Side-chain swaps in a minibinder against a Rhododendron pectinesterase inhibitor domain

The starting design was a 63-residue minibinder that laid its second and third helices against a largely helical target, a pectinesterase inhibitor domain-containing protein from Rhododendron (possibly just one domain of it).

Target sequence: MVYSFKIYSSLLVSLVPWFLFISLSDARPNRKPTTTLINQICSQAQNSSLCLQVLESDPRSARADLRGLGKISIDIARKDAKQTSNLIASLLKEATNSSLKGQYDVCAELYGGAIDDLNGAGQILNKKVLSPFDISTVRIKASAAFDGPVTCEDGFDEGPANEPSKLKEANKKFKDLCHIVLVIGASLKSG

Starting design: SSIFDAIFDELLTSDNPEFREEVKLLRPYFRERLAKSDGSPRSRRALRKQLDYAIERLIPIFL

Co-folded model of the target and the binder:
Amino acid sequence: MVYSFKIYSSLLVSLVPWFLFISLSDARPNRKPTTTLINQICSQAQNSSLCLQVLESDPRSARADLRGLGKISIDIARKDAKQTSNLIASLLKEATNSSLKGQYDVCAELYGGAIDDLNGAGQILNKKVLSPFDISTVRIKASAAFDGPVTCEDGFDEGPANEPSKLKEANKKFKDLCHIVLVIGASLKSG
Amino acid sequence: SSIFDAIFDELLTSDNPEFREEVKLLRPYFRERLAKSDGSPRSRRALRKQLDYAIERLIPIFL
Repeated sequence: MVYSFKIYSSLLVSLVPWFLFISLSDARPNRKPTTTLINQICSQAQNSSLCLQVLESDPRSARADLRGLGKISIDIARKDAKQTSNLIASLLKEATNSSLKGQYDVCAELYGGAIDDLNGAGQILNKKVLSPFDISTVRIKASAAFDGPVTCEDGFDEGPANEPSKLKEANKKFKDLCHIVLVIGASLKSG
Repeated sequence: SSIFDAIFDELLTSDNPEFREEVKLLRPYFRERLAKSDGSPRSRRALRKQLDYAIERLIPIFL
């Protein structure tokens, strides 16, 4: 089973413009008002209205720079992931067959991994100086956290049971929150 | 070696040094995830999908 470049080519189209734009629009050192910074971040988020809602309503955002908004977005996403983990635990208690339990077990593992990733990314953003290695690590962790809910949902597409509507809603919200973290991570500069 | 090790060995043959450096960061991340996995076929398929997503993000940046 040799890993082939062609296996991934059909999945690339939706991601290319987004990554190239973020890479080319390097964060500019300036004294932008925090509201301008939030608008720039949220214009790139998959769910811009949720992005504005969570960042503008958080009192910590009033004096935050880009790294501060990163920490705030991570904290919001981590809190949401814990609520979804609790939901998954409840669904496990109610599961009626072994196939459904197996799907919930995988989702529980993915959310545990996402929480660990967000914790690790947050700890890196607490450092006084960020190296290029630190920024790459934050981006890897944000991407992995974002993939957690996507991968959880993919498991239901392969089985006979439908995803419960409460879990579907929770997966969508967490994915959209992780995307905010991803957008901020892409804008970070070493220093 | 595992299928994950075989995939990473292949990715590290790339001519692009920046791509290779990103792959070197991904390898220990997935090694840790595999160590924490329950080892079930479902868990391994989910981790494989996450690896596929991670690679999908790197290709348009570097290749």

On the binder's second helix, L25 and L26 covered a hydrophobic patch formed by target F133 and I140, while E22, Y29 and K36 made polar contacts with target S136, D117 and D116, respectively. The third helix ran from binder R42, beside target V106, to binder Y53 and R57, which faced an acidic stretch containing target D147 and D154.

Every structure here, and every gain, loss or lack of change, was computed rather than measured. Each trial applied its swaps to the template, meaning the best design so far, and was compared with it. Swaps always refer to binder residues.

Trial 1. L25I and R33H, both on the second helix, had a large negative predicted effect. Binder L25 had rested on target F133 and I140, whereas R33 had only grazed target L110. The variant could not be placed reliably on the target, so there were no new contacts to explain the loss. The starting design remained the template.

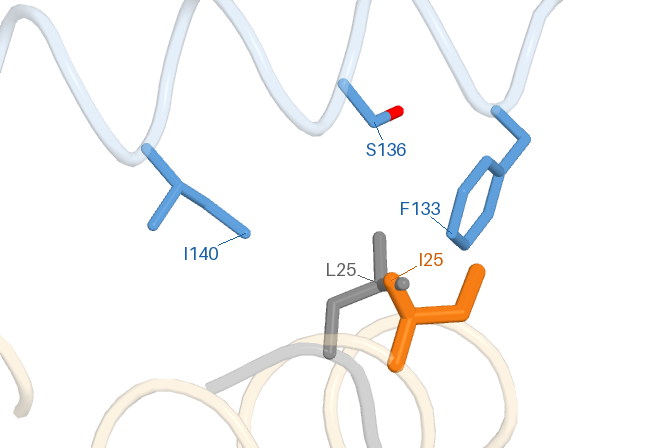
L25I near target F133, S136 and I140, with the variant laid onto the earlier pose and, as in all close-ups, the old side chain gray, the new one orange and target residues blue. These views use one predicted model apiece and draw its polar contacts as dashes; the discussion ignores those that don't recur across predictions.

Trial 2. With L25F and Q50I, the binder was predicted to bind more weakly. F25 kept target F133 but exchanged I140 for S136. On the third helix, I50 lay against target A144 and D147, giving up the glutamine's packing on L110 and T151 and its hydrogen bond to the A144 backbone, which an isoleucine side chain cannot make. These losses may have outweighed gains elsewhere, including a salt bridge from binder R33 to target D117. Neither swap was kept.

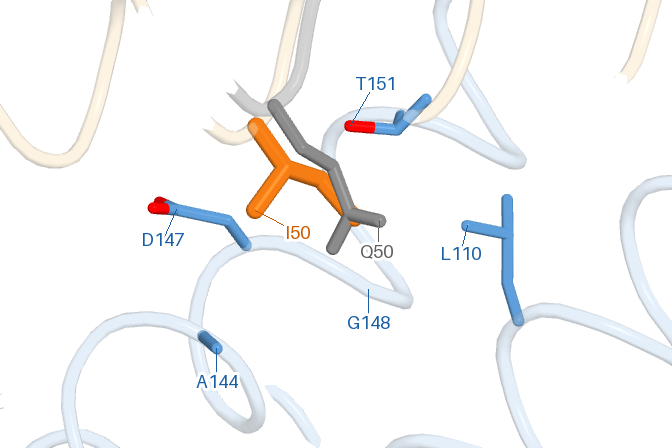
Q50I among target L110, A144, D147 and T151.

Trial 3. L25I and R33H were combined with Y53R, and the predicted effect was strongly negative. Binder Y53, on the third helix, had packed against target D147 and V150 and hydrogen-bonded to D154. Arginine could in principle suit those acids, but it did not rescue the pair from trial 1. No dependable pose emerged, and the template stood.

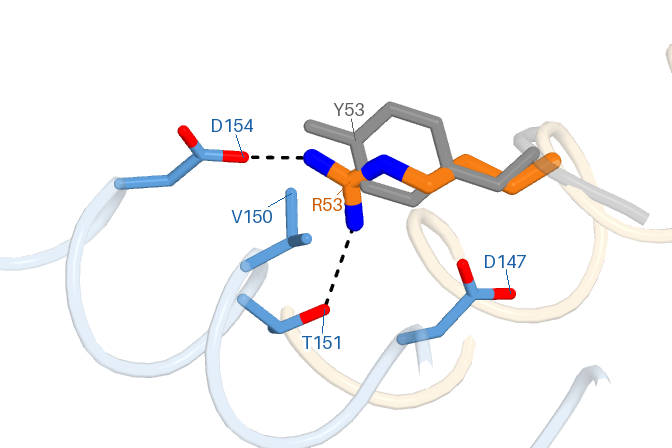
Y53R beside target D147, V150, T151 and D154.

Trial 4. A variant carrying R42Y, E56V and R57L on the third helix was predicted to bind much more weakly. Binder R42 had hydrogen-bonded to target S99 and lain across G102 and V106, R57 had formed a salt bridge with target D147, and E56 had no lasting contact. Removing both arginines may have been costly, although the pose was too uncertain to show this. The variant was dropped.

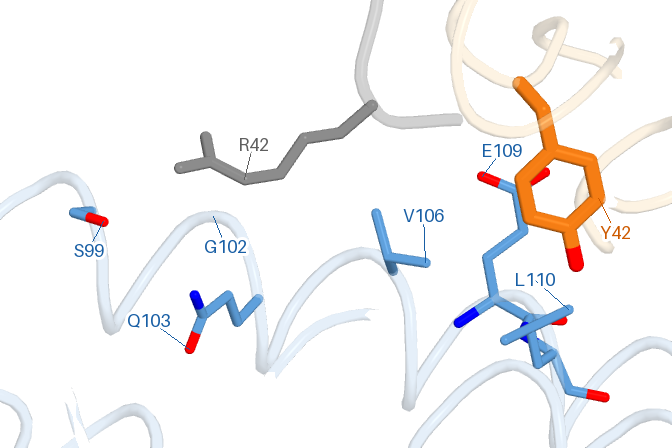
R42Y near target S99, G102 and V106, with the variant laid onto the earlier pose.

Trial 5. For L25M, R42K and I61V, the predicted effect was negative. The flexible M25 spread over target F133, S136, T137 and I140. Binder K42 retained the charge and the packing on target G102 and V106, but lost the hydrogen bond to S99. Position 61 made no regular contact in either form. The missing bond was one possible cause, and broader packing at position 25 did not save the variant.

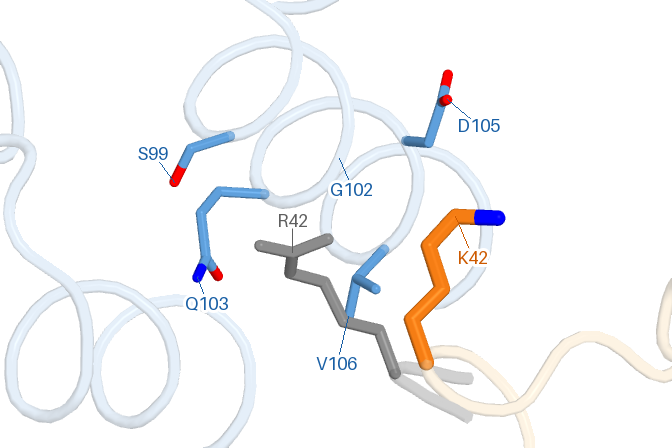
R42K alongside target S99, G102 and V106.

Trial 6. I7V, S43G and Y53H together gave a large negative predicted effect and were rejected. Binder I7, on the first helix, had no persistent target contact. Glycine removed the hydroxyl through which binder S43 bonded to target E109, and it also tends to destabilize helices, while histidine shortened the side chain facing target D154. With no trustworthy pose, these remained possible explanations only.

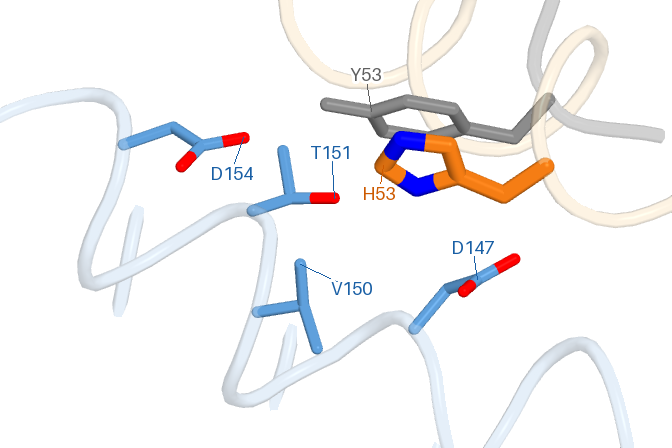
Y53H facing target D147, V150 and D154.

Trial 7. After E22D, L25F and I55V, the binder was predicted to bind far more weakly. The shorter aspartate may have struggled to reach target S136, which binder E22 had hydrogen-bonded, while phenylalanine added bulk beside target F133. Binder I55 had made no stable contact. The variant's placement was unresolved, and the template was unchanged.

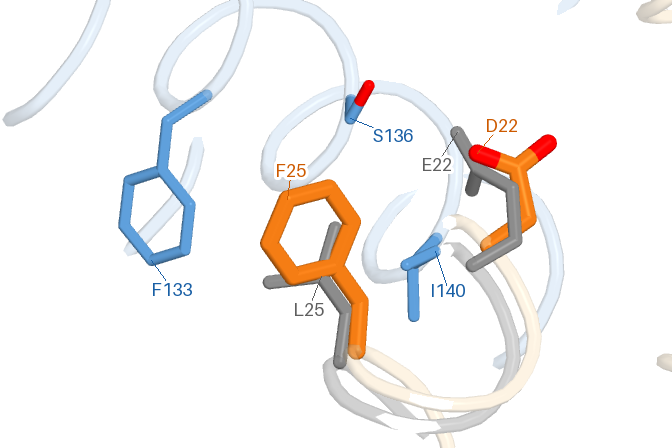
L25F and E22D near target F133, S136 and I140.

Trial 8. E22R and the loop swap S37T had a negative predicted effect. Binder T37 gained a hydrogen bond to target E109, but R22 lost the bond to target S136 and brought a positive charge close to target R139. The pose shifted, and binder A46 came away from target L110. Charge repulsion was a plausible contributor, and both swaps were discarded.

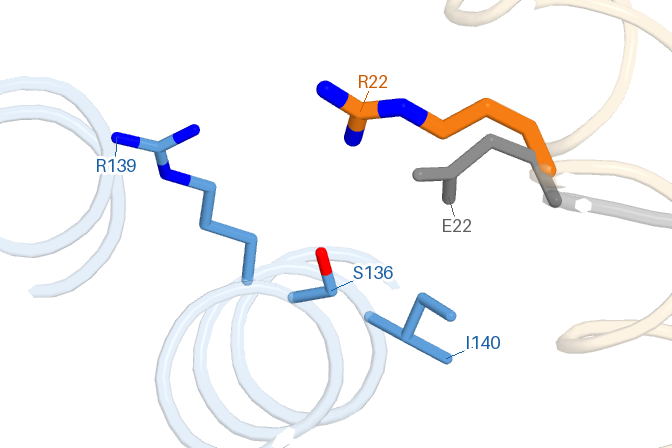
E22R with target S136, R139 and I140.

Trial 9. The predicted effect of R42M and R57V was strongly negative. Neither new side chain could reproduce the arginines' polar contacts with target S99 and D147, and no credible pose was found. As in trial 4, the two arginines were replaced together, so their contributions could not be separated. The template stayed as it was.

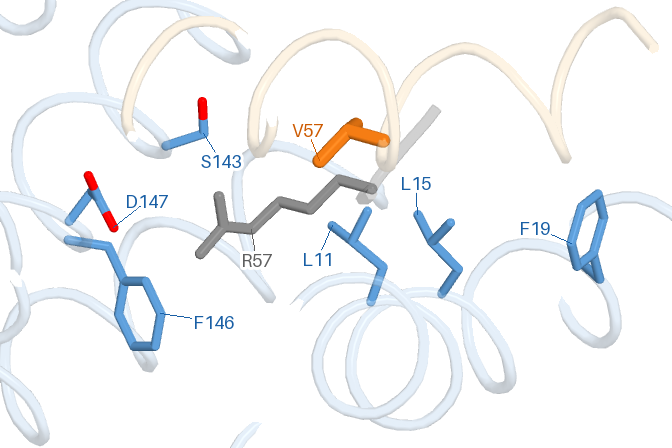
R57V near target S143, F146 and D147.

Trial 10. With L25I, Y29V and Y53R, the binder was predicted to bind much more tightly. Binder R53 formed salt bridges with target D147 and D154 and a hydrogen bond to T151, and I25 covered target F133, S136, T137 and I140. V29 surrendered the tyrosine's hydrogen bond to target D117 and only brushed the surface. In a shifted pose, binder R33 paired with that aspartate and reached target G113 and the A144 backbone, while binder Q50 lost its own bond to that backbone. Trial 3 had also contained L25I and Y53R, so their value appeared to depend on positions 29 and 33, perhaps because the smaller valine let the helix settle differently. This variant became the template.

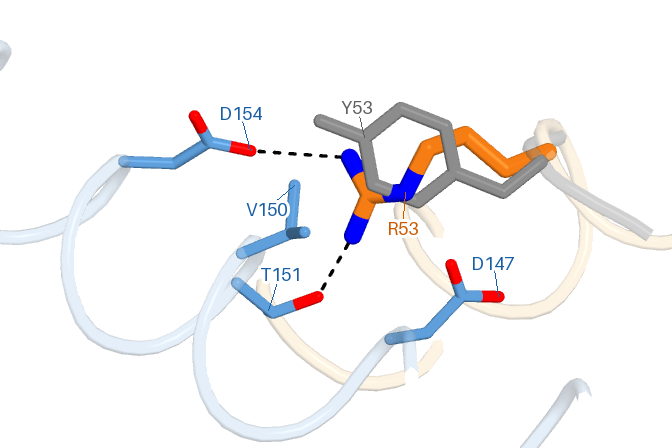
Y53R among target D147, V150, T151 and D154.

Trial 11. E22S, S43R and R45K produced a large negative predicted effect. Binder R43 formed a salt bridge with target E109, and K45 preserved the one with target E158. S22, however, lost the glutamate's hydrogen bond to target S136, its salt bridge with R139 and most of its contact with I140. The pose moved, drawing binder R33 off target G113 and A144. Either the loss at position 22 or the added bulk at 43 could have been responsible, and none of the swaps was retained.

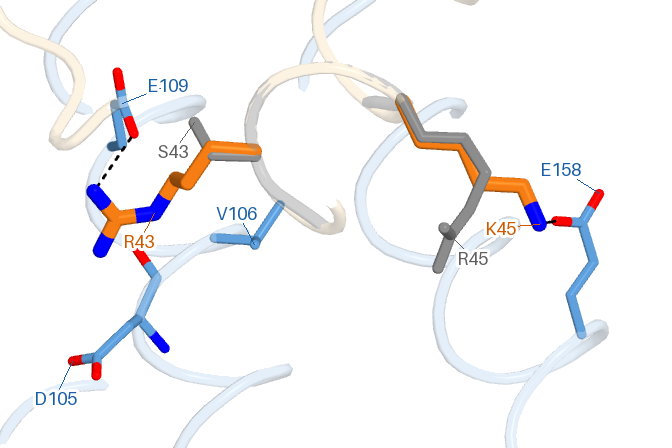
S43R and R45K near target E109 and E158, with the old binder laid onto the new pose.

Trial 12. For R31D and A54Q, the predicted effect was positive. Position 31, on the second helix, stayed clear of the target. On the third helix, glutamine reached where alanine had not, hydrogen-bonding to the backbone and side chain of target S143 and to D147. These bonds probably offset the loss of the salt bridge between binder R53 and target D147, although an indirect contribution from R31D could not be excluded. Both swaps entered the template.

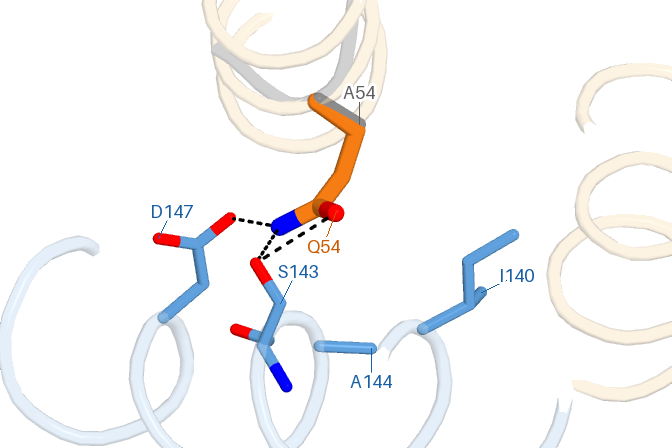
A54Q beside target S143, A144 and D147.

Trial 13. The combination of S37A, A46V and K49H was predicted to bind much more weakly. Binder A37 scarcely met target E109, like the serine before it, while V46 added packing on target V106 and L110. H49 traded the salt bridge with target E158 for contacts with T151 and D154. Hydrogen bonds from the binder D38 backbone to target E109 and from binder R53 to target T151 also disappeared. The extra packing apparently did not make up for these polar losses, and the variant was set aside.

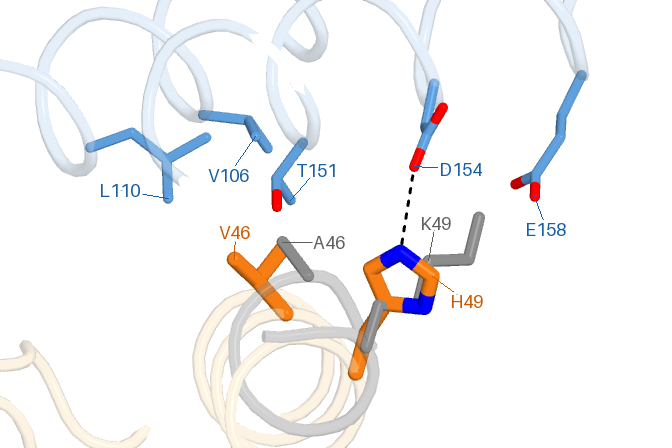
A46V and K49H with target V106, L110, T151, D154 and E158.

Trial 14. E10R, P28G and K49R left predicted binding essentially unchanged. Binder positions 10 and 28 had no consistent target contact before or after, and R49 maintained the salt bridge with target E158, suggesting that either long basic side chain could serve there. The existing template was kept.

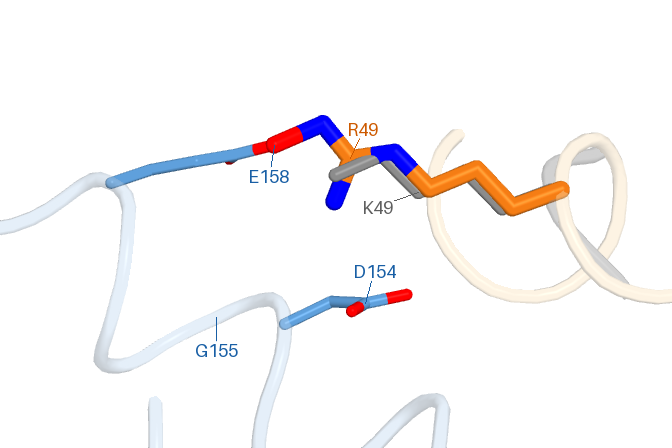
K49R near target D154 and E158.

Trial 15. S14I, R33H and K36R yielded a design predicted to bind more tightly. In the binder's first loop, I14 gained hydrophobic contact with target I7. Binder R36 kept the salt bridge with target D116 and added packing and a backbone hydrogen bond at G112. H33 gave up the bond to the target A144 backbone and replaced the salt bridge to D117 with a hydrogen bond and packing, while binder L26 and V29 settled onto target I140. R33H had accompanied large predicted losses in trials 1 and 3, when position 29 was still tyrosine, so its effect probably depended on context. All three swaps were carried forward.

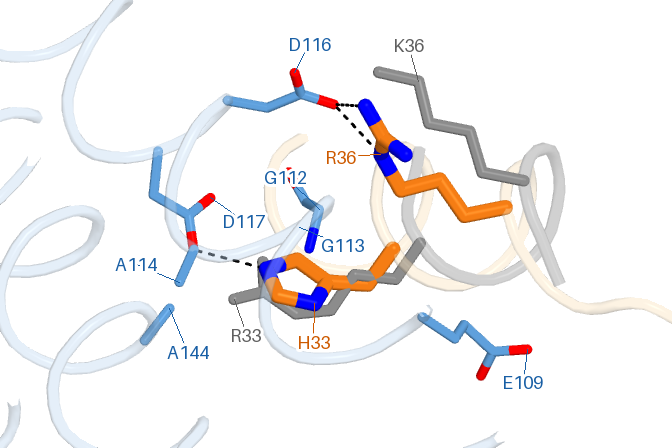
R33H and K36R near target G112, G113, D116 and D117, with the old binder laid onto the new pose.

Trial 16. P17E and Q50F had a roughly neutral predicted effect. Binder position 17 remained away from the target. F50 kept the glutamine's packing on target D147 and T151 and extended it to A144, but binder V29 lost contact with target K141 and binder R53 lost a salt bridge to target D147. These changes may have cancelled out, and the template was not replaced.

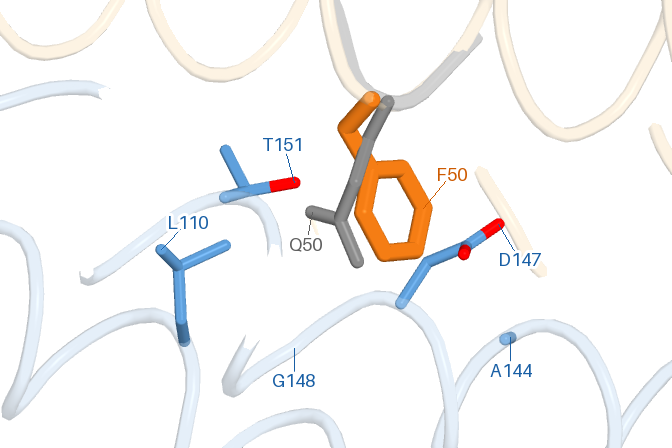
Q50F among target A144, D147 and T151.

The best design overall came from trial 15. It carried S14I, L25I, Y29V, R31D, R33H, K36R, Y53R and A54Q, had a confidently modelled interface, and was predicted to bind much more tightly than the starting design.

Final design: SSIFDAIFDELLTIDNPEFREEVKILRPVFDEHLARSDGSPRSRRALRKQLDRQIERLIPIFL

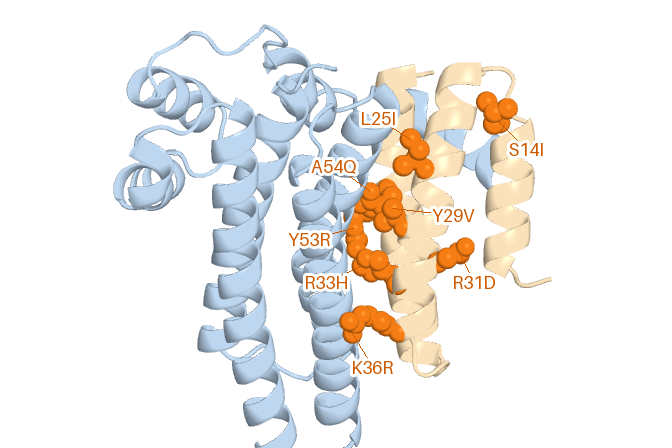
The whole final complex, with the target pale blue, the binder pale orange and side chains that differ from the start shown as orange spheres.

Because swaps always came in groups, the predictions favored combinations more clearly than single residues. Along the second helix, they favored aliphatic side chains at binder 25, 26 and 29 over the patch around target F133 and I140, with glutamate at 22 bonding to target S136. They also favored a hydrogen-bonding residue at binder 33 for target D117 and a basic one at 36 for D116. Along the third helix, the preferred pattern was arginine at 42 over target V106, basic residues at 45 and 49 for target E158, arginines at 53 and 57 for the acidic stretch around target D147 and D154, and glutamine at 54 for target S143. Binder I14, I55 and I59 added hydrophobic contact with target Y3 and I7.

The predictions disfavored variants that replaced binder E22, removed both R42 and R57, put phenylalanine at 25, or exchanged the charge at 49 for histidine. More packing alone did not ensure a predicted gain, and the favored designs combined hydrophobic cover of target I140 with basic and hydrogen-bonding side chains along the target's acidic surface.